Scientist: What are we looking at, and how does the starting design sit on its target?

Colleague: The target is restriction endonuclease subunit S from Gammaproteobacteria, possibly just one domain of it. The binder is a 66-residue minibinder: two helices followed by a long loop tail. Structures and binding effects alike are computed, not measured in an experiment.

Target sequence: MYYIENGIPLINPSHIKNGKIIPNDKLTVSKSKHEELTQYHLRLNDVLLGRRGEMGRCAVVTEKEVGWLCGTGSLFIRPNREKINPFFLELLLSSDSIKKYLENVSQGQTMANLNKSIVGAIPLILPSIEIQNKFFIISEKIDKMKSEFKNAKNRANNLFESLQNQAFSGNL

Starting design: MKKEKAEKIIDKKLEKLEKMLEKYENKKEVDKLEDIMKDLLDKMFKGVTSVNIEDIIDEDEKLYVN

The predicted pose of the binder on its target:
């Protein structure tokens, strides 16, 4: 693979953090190379999963990431949205029970590595779509509340540091 | 546990969580709600009902094997 700067992002497990896709602008491909790899284009509501390293790195593809590339260290699940909410699937795949399961089934290799067969065999209780949507709504509210608390803490810390710096600088 | 009974239990607990979210506004209460939700997700990890990944993953594992 030939990489360029500021091309189309290629997503591997290190770019999947806390349910979000964070690309590296130096790990991108040209438009020409991207057009050669159409089967690996990410689509809206794909669930991207890291297949190497730390188990349970996953994220739902949103409007921002549409058209980016799935890297060789990743795989994606293109869910039937009539049966499963993609954000619910992401919550399940990142759960402690499924992380432990995936670690166990990948045991005995030098490096943990998932394939389609292993991921397809993951045992799930799949509730009605209505219940799955309730999980998503609740999770989204919790994330919003956590973000608001973090922002308030950051503002308080920034003010404290500013006041501290002013006290020291006032001797000049 | 039968699916229908498990769904009723889960639905009842989710309704309780929604009510708690309307009341809770601090970090300690939010962390408690998140723990309850994670516990519910873990309890759902049983049985075999999966998305058929072979229907939707079209050789992304071959992207960089050339």
């Amino acid at each position: 693979m030939y990489y360029i700067e500021n091309g189309i992002p290629l997503i591997n497990p290190s770019h999947i953090k806390n349910g979000k896709i964070i690309p590296n602008d130096k790990l991108t491909v040209s438009k020409s190379k991207h057009e050669e790899l159409t089967q690996y284009h990410l689509r809206l509501n794909d669930v991207l999963l890291g297949r190497r390293g730390e188990m349970g790195r996953c994220a739902v593809v949103t409007e921002k990431e549409v058209g980016w590339l799935c890297g060789t260290g990743s795989l994606f699940i293109r869910p039937n949205r009539e049966k499963i909410n993609p954000f619910f699937l992401e919550l399940l795949l990142s759960s402690d029970s499924i992380k432990k399961y995936l670690e166990n089934v990948s045991q005995g290799q030098t490096m943990a590595n998932l394939n389609k067969s292993i991921v397809g065999a993951i045992p799930l209780i799949l509730p009605s779509i209505e219940i799955q949507n309730k999980f998503f709504i609740i999770s989204e509210k919790i994330d919003k509340m956590k973000s608001e608390f973090k922002n308030a803490k950051n503002r308080a810390n920034n003010l404290f540091e500013s006041l501290q710096n002013q006290a020291f600088s006032g001797n000049l | 546990m039968k699916k229908e009974k498990a769904e009723k239990i889960i639905d009842k607990k989710l309704e309780k969580l929604e009510k708690m979210l309307e009341k809770y506004e601090n970090k300690k209460e939010v962390d408690k709600l998140e723990d309850i939700m994670k516990d519910l997700l873990d309890k759902m990890f049983k049985g075999v009902t999966s998305v058929n990944i072979e229907d939707i993953i079209d050789e992304d594992e071959k992207l960089y094997v050339n």

Colleague: Both binder helices lie against a greasy stretch of the target's helices, around F135, I138 and I142. L14 and M37 press on F135 and I138, while L41 and M44 extend the contact towards the target's L91 and F88. Charged binder residues work at the rim: D11 pairs with K134, and E34 with K146. In the tail, I53 and I57 rest on the target's I77.

Scientist: The first step is E7->M/L14->V/D60->N. What do the old residues do?

Colleague: E7, on helix 1, lies against the target's P127 and I131 and hydrogen-bonds to the backbone of S128. L14 covers F135 and I138. D60, in the tail, has no steady contact. With all three changed, predicted affinity falls, so the starting design stays the best so far. M7 makes only slight contact with I125 and L126, V14 touches I131 and F135 but loses I138, and N60 still touches nothing. Valine's smaller size may leave the greasy patch less well covered, though the three changes can't be separated.

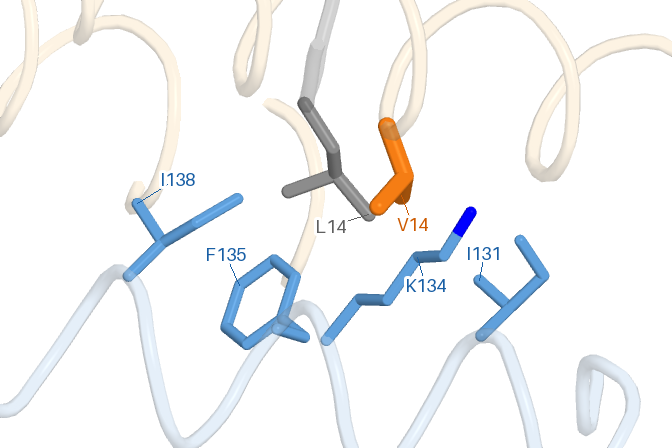
Close-up of L14->V near the target's I131, K134, F135 and I138, with the old side chain gray, the new one orange and the target's residues blue. The close-ups each come from a single predicted structure, whose polar contacts are dashed; some don't hold up in repeat predictions, and the text doesn't count them.

Scientist: Next, L14->Q/E59->F, on the starting design again. So a polar side chain goes where L14 meets F135 and I138?

Colleague: Yes, and an aromatic one replaces E59, a tail residue without steady contact. The pair is predicted to bind more weakly and is dropped. The model can't place either new side chain reliably, so there are no new contacts to read. Glutamine's polarity is probably a poor match for the greasy surface under position 14.

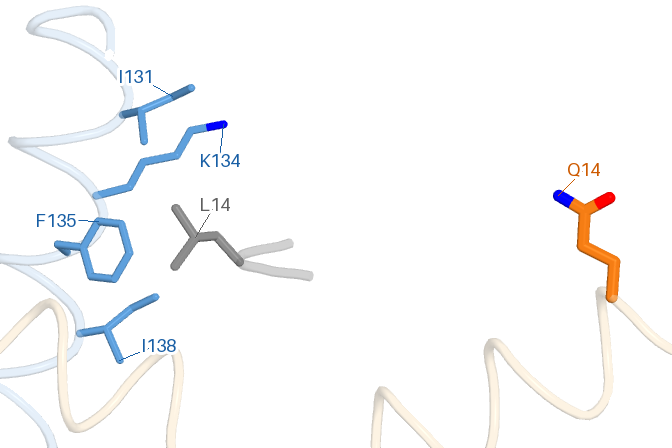
Close-up of L14->Q, laid onto the earlier design's pose, with the target's I131, K134, F135 and I138.

Scientist: Then L21->K/M37->W. What do those two hold?

Colleague: L21, near the end of helix 1, packs against the target's I138 and K141. M37, on helix 2, sits on F135 and I138. Predicted affinity falls here too, and the starting design remains the best. Again the placement is too uncertain to list contacts. One likely problem is that K21 brings a positive charge towards K141, which is also positive; tryptophan's bulk at 37 could be another.

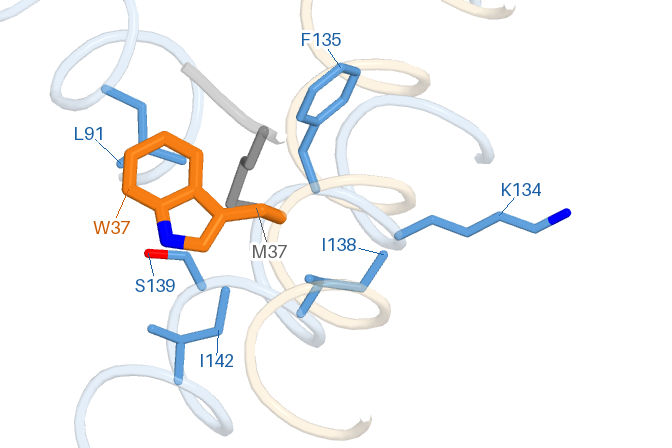
Close-up of M37->W, laid onto the earlier design's pose, with the target's L91, K134, F135, I138, S139 and I142.

Scientist: What about E7->Y/I53->V/D58->Y?

Colleague: E7 has its contacts with P127, I131 and the S128 backbone. I53 touches the target's I77 and G120, and D58 touches nothing steadily. This triple is predicted to bind more weakly, so it isn't kept. Yet Y7 hydrogen-bonds to the backbone of L126, V53 gains V119, I122 and L124 plus backbone-to-backbone bonds with G120 and I122, and Y58 reaches P79 and N80. Elsewhere, I10 loses F135 and D42 loses its packing on S97. The contacts alone don't explain the drop.

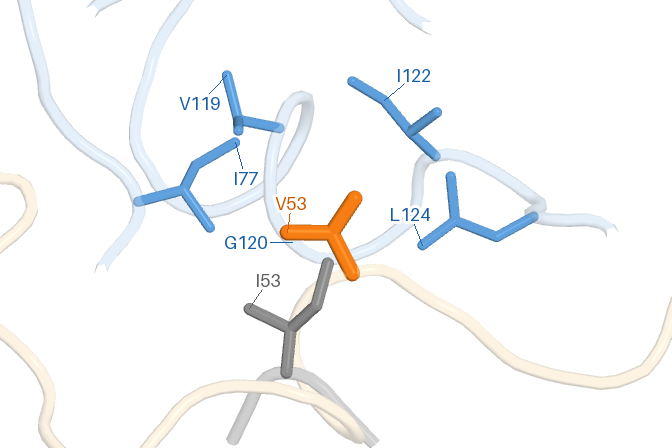
Close-up of I53->V, with the old binder laid onto the new pose, beside the target's I77, V119, G120, I122 and L124.

Scientist: The next step is L14->W/E15->Q/Y24->K. Does a big aromatic ring suit position 14?

Colleague: L14 is the one with firm contacts, to F135 and I138; E15 has none, and Y24 only grazes M145. Predicted affinity falls, and the best design so far is unchanged. W14 spreads over I131, K134, F135 and I138, but I10 loses F135, D11 loses its salt bridge with K134, and E7 loses its bond to the S128 backbone. Tryptophan's size may disturb its neighbors, although the other two changes could contribute.

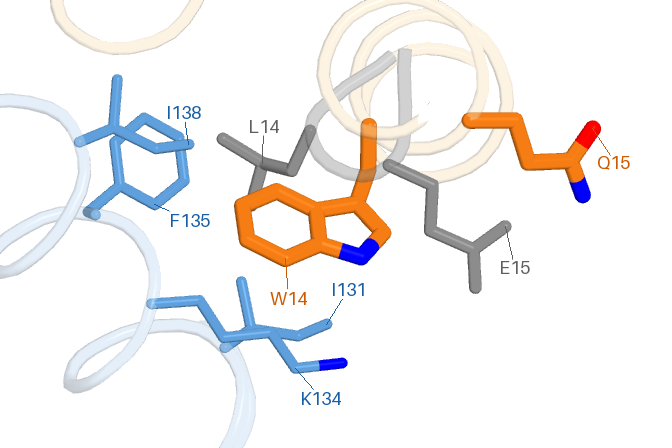
Close-up of L14->W/E15->Q with the target's I131, K134, F135 and I138.

Scientist: And E7->V/D42->N?

Colleague: E7 is as before. D42, on helix 2, hydrogen-bonds to S97 and its backbone, but its negative charge also lies close to the target's D96. Predicted affinity holds steady, so the starting design is kept. V7 touches only P127. N42 keeps the S97 bonds and adds one to the backbone of D96. Removing a like charge near D96 should help a little, and losing E7's polar contact may offset it.

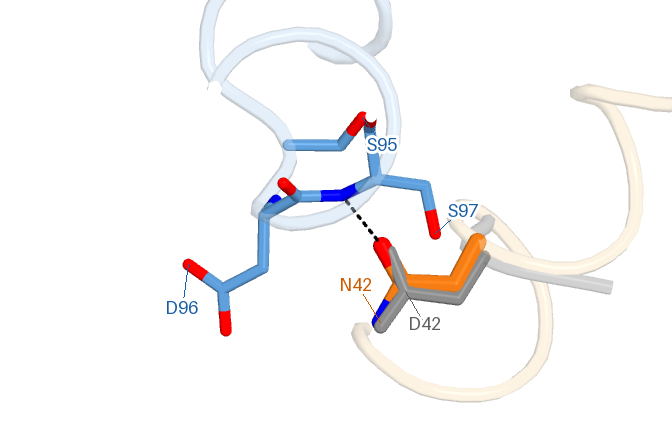
Close-up of D42->N with the target's S95, D96 and S97.

Scientist: Now L14->Y/D60->M/L63->F. Only L14 has a steady contact to lose, I take it?

Colleague: Right, the other two are tail residues without one. The triple is predicted to bind more weakly and goes no further. None of the new side chains has a dependable position in the model. Tyrosine is larger than leucine and carries a polar hydroxyl, which may not suit the surface beneath position 14.

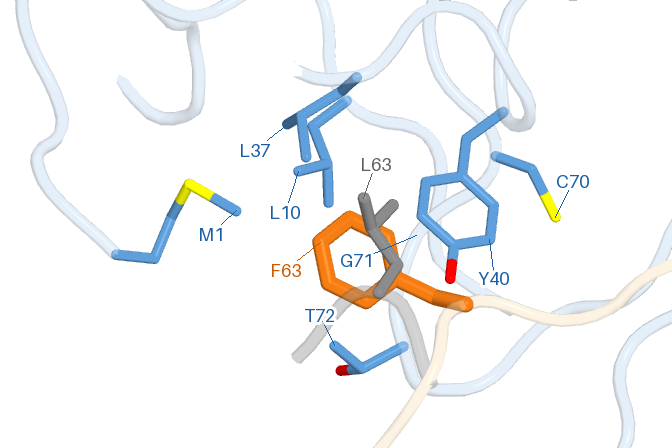
Close-up of L63->F with the target's M1, L10, L37, Y40, C70, G71 and T72.

Scientist: D60->G/E61->D stays entirely in the tail. Neither old residue has a steady contact?

Colleague: Neither does. Predicted affinity barely moves, and the starting design stays in place. D61 forms a salt bridge with the target's R43 and lies against R78, while G60 touches nothing. I53 loses I77, which may cancel some of the benefit of the new charge pair.

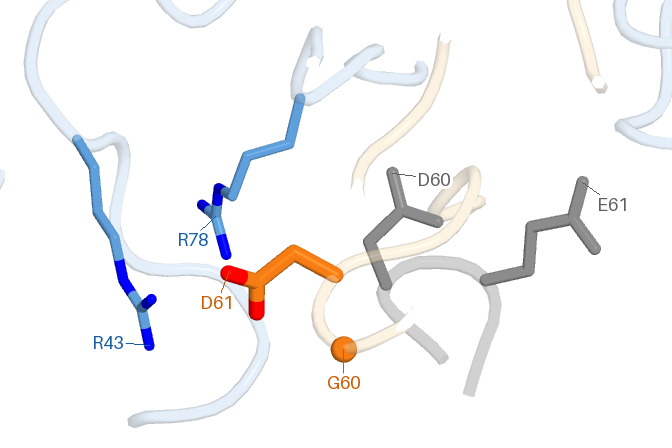
Close-up of E61->D/D60->G, with the old binder laid onto the new pose, beside the target's R43 and R78.

Scientist: Then M37->L/E61->V: one greasy residue for another on helix 2, and a charge removed from the tail.

Colleague: M37 touches F135 and I138, and E61 has no steady partner. Predicted affinity rises sharply, and this pair becomes the best design so far. L37 keeps F135 and I138 and adds S139 and I142; V61 settles on I77. Both changes put a greasy side chain against greasy target residues, a likely reason for the gain, but how much each contributes is unknown.

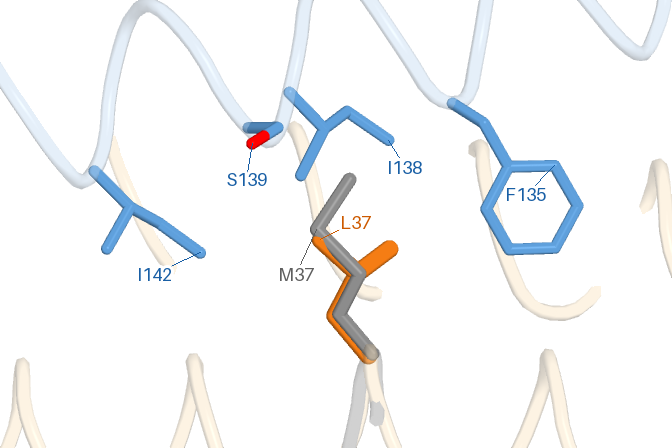
Close-up of M37->L with the target's F135, I138, S139 and I142.

Scientist: Building on that, L17->W/L40->F/D60->L. What do those positions do now?

Colleague: L17 rests on I138 and L40 on F135. D60 is now engaged, with a salt bridge to the target's K83 and a backbone-to-backbone bond with N80. The triple is predicted to bind far more weakly, so the M37->L/E61->V design stands. W17 loses its contact, F40 keeps F135, and L60 moves onto I77, K116 and V119. The lost charge pair at 60 and lost packing at 17 both fit the drop, but can't be told apart.

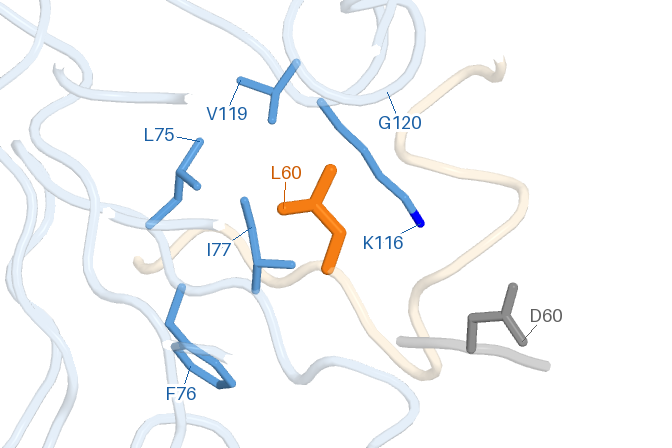
Close-up of D60->L, with the old binder laid onto the new pose, beside the target's L75, F76, I77, K116, V119 and G120.

Scientist: E25->P/M44->L/I53->A trims two greasy side chains. What is at stake?

Colleague: M44 covers F88, I125, P127 and F135. I53 touches G120, I122 and L124, with backbone-to-backbone bonds to G120 and I122. E25, between the helices, only brushes F149. Predicted affinity rises, and all three substitutions are carried forward. P25 now meets M145, L44 keeps everything except F88, and A53 keeps only G120, including that backbone bond. With contacts both gained and lost, they don't show where the improvement comes from.

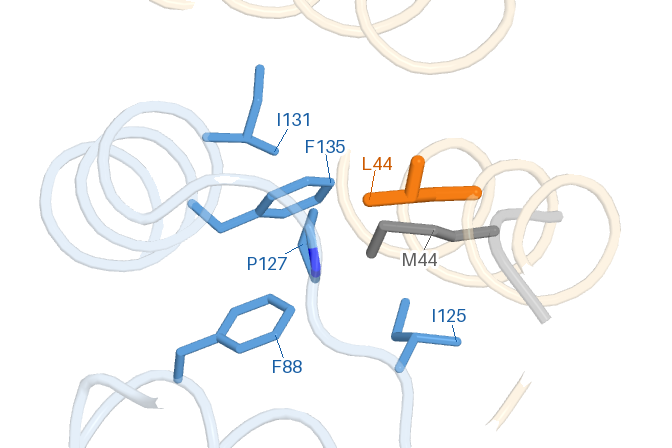
Close-up of M44->L with the target's F88, I125, P127, I131 and F135.

Scientist: On that new best, D55->S/L63->V. Is there much contact there?

Colleague: A little: D55 only grazes K83, and L63 sits on L75. Predicted affinity is essentially unchanged, so the pair isn't adopted. S55 still grazes K83, and V63 has light contact with Y40, R51, S74 and L75. Valine is smaller but just as greasy, which may be why little changes.

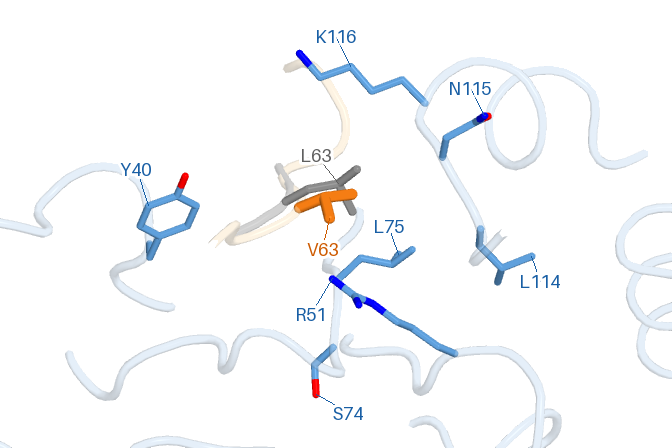
Close-up of L63->V with the target's Y40, R51, S74, L75, L114, N115 and K116.

Scientist: Next, E7->L/L41->M/I56->L.

Colleague: E7 still holds P127, I131 and the S128 backbone. L41 covers F88, L91, L92 and F135, and I56 packs on I84 and shares a backbone-to-backbone bond with N80. The result is level with the best design so far, which stays. L7 touches I125 and P127, M41 keeps all four partners, and L56 adds L124 and L126 but loses the N80 bond. E59 also loses its salt bridges with R43 and R78. New greasy contacts may be making up for lost polar ones.

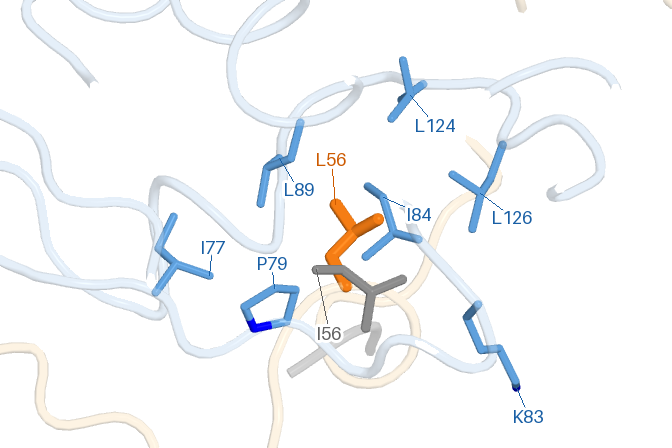
Close-up of I56->L with the target's I77, P79, K83, I84, L89, L124 and L126.

Scientist: K46->G/I56->M tries position 56 another way. Does K46 touch anything?

Colleague: Nothing steady, while I56 has I84 and the N80 backbone bond. Predicted affinity stays flat, and the best design is unchanged. G46 gains a backbone-to-backbone bond with P123; M56 keeps I84 but loses the bond to N80. One bond gained for one lost would fit the flat result.

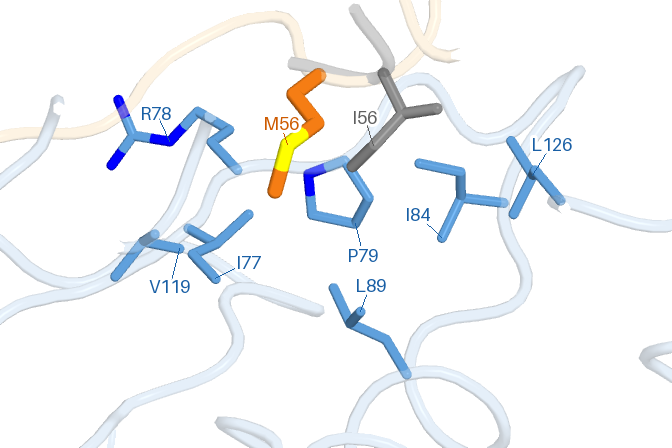
Close-up of I56->M with the target's I77, R78, P79, I84, L89, V119 and L126.

Scientist: L14->M/A53->S/I56->M keeps that methionine and changes two more positions.

Colleague: L14 holds F135 and I138, and A53 has its contact and backbone bond with G120. Predicted affinity falls, so the triple is set aside. The whole pose shifts. M14 still covers F135 and I138 and adds K134, but S53 has no steady contact and M56 moves to G120. The tail also loses I57's contact with I77 and E59's salt bridge with R43. Serine's polarity may suit that spot less well than alanine, but the shift makes any single cause doubtful.

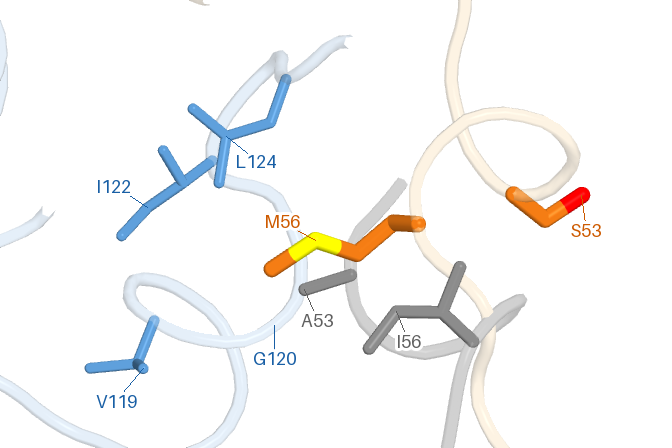
Close-up of I56->M/A53->S, with the old binder laid onto the new pose, beside the target's V119, G120, I122 and L124.

Scientist: And E7->Q/L14->F/E18->D, all along helix 1?

Colleague: E7 and L14 are as described; E18 packs on I138 and forms a salt bridge with K141. Predicted affinity drops a long way, and the best design so far holds. Q7 touches only I131. F14 covers I131, K134, F135 and I138, yet D18 merely grazes I138 and its salt bridge is gone. Aspartate is shorter than glutamate, so it may not reach K141. That is one plausible contributor among three changes.

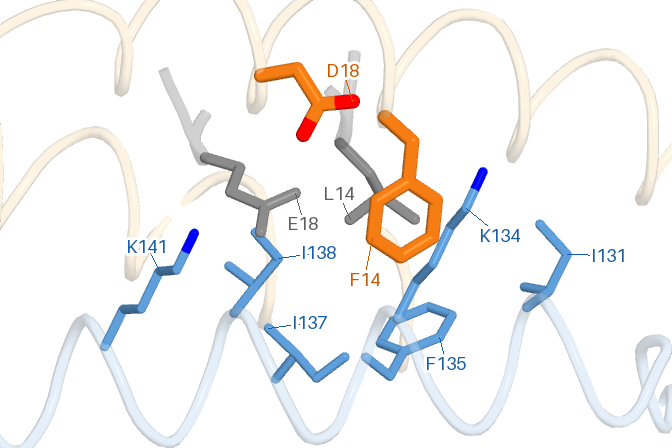
Close-up of L14->F/E18->D with the target's I131, K134, F135, I137, I138 and K141.

Scientist: What happens with I10->K/Y64->L/V65->S?

Colleague: I10 packs on F135, Y64 on Y40 and T72, and V65 only skims Y40, R51 and T72. The triple is predicted to bind much more weakly and is rejected. K10 loses F135 and finds no steady partner, L64 keeps its contacts and adds G71, and S65 still skims Y40 and T72. A charged side chain is a poor match for greasy F135, making I10->K the likeliest culprit, though it isn't tested alone.

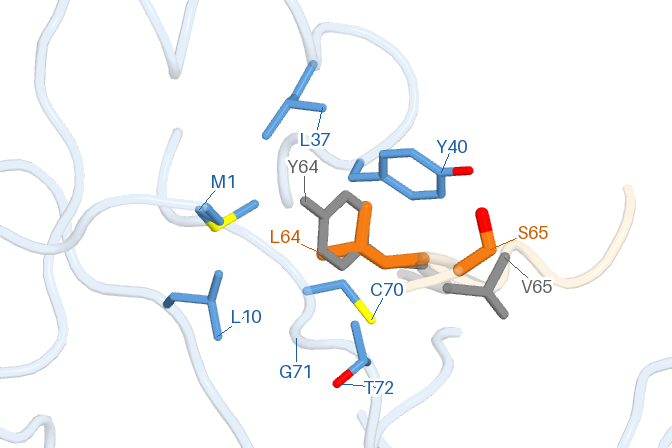
Close-up of Y64->L/V65->S with the target's M1, L10, L37, Y40, C70, G71 and T72.

Scientist: So which design comes out on top?

Colleague: The one carrying E25->P/M37->L/M44->L/I53->A/E61->V, which is predicted to bind far more tightly than the starting design.

Final design: MKKEKAEKIIDKKLEKLEKMLEKYPNKKEVDKLEDILKDLLDKLFKGVTSVNAEDIIDEDVKLYVN

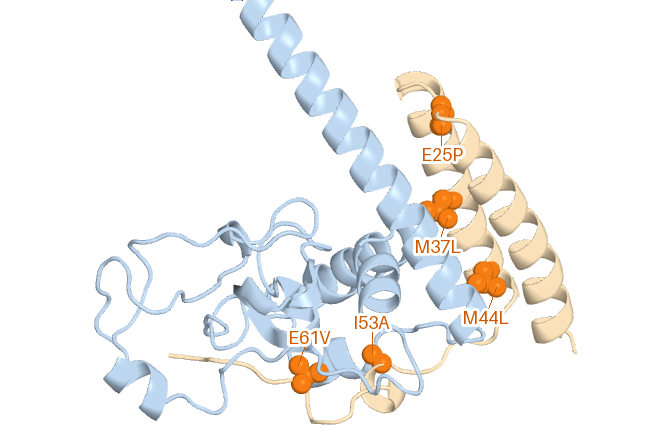
The whole final complex, with the target pale blue, the binder pale orange and the side chains that differ from the start shown as orange spheres.

Scientist: What, then, does this target want from a binder?

Colleague: The predictions favor a greasy core on both helices: I10, L14, L17, L21, L37, L40, L41 and L44, facing F135, I138 and their neighbors. Leucine at 14 looks the safest choice: valine, glutamine, tryptophan, tyrosine, methionine and phenylalanine all appear in weaker designs, though always alongside other changes. At 37, leucine appears in a much stronger design and tryptophan in a weaker one, again in company.

Scientist: And the charges?

Colleague: The target's K134, K141 and K146 favor acidic partners, here D11 and E15, E18, and E34. Lysine at 10 or 21 is best avoided on this evidence. Position 7 is more forgiving: valine and leucine appear in designs that hold level, while methionine, tyrosine and glutamine appear in weaker ones.

Scientist: Does the tail matter?

Colleague: It seems to. V61 arrives with the large gain, and small alanine at 53 is part of the later one, while valine and serine there accompany losses. At 60, aspartate can pair with a target lysine; glycine is tolerated before that contact forms, and leucine comes with a large drop after it. Position 56 accepts leucine or methionine without clear benefit. Most of these substitutions are tried in combination, so they are leads to test singly, and whether any of these designs really binds is still unknown.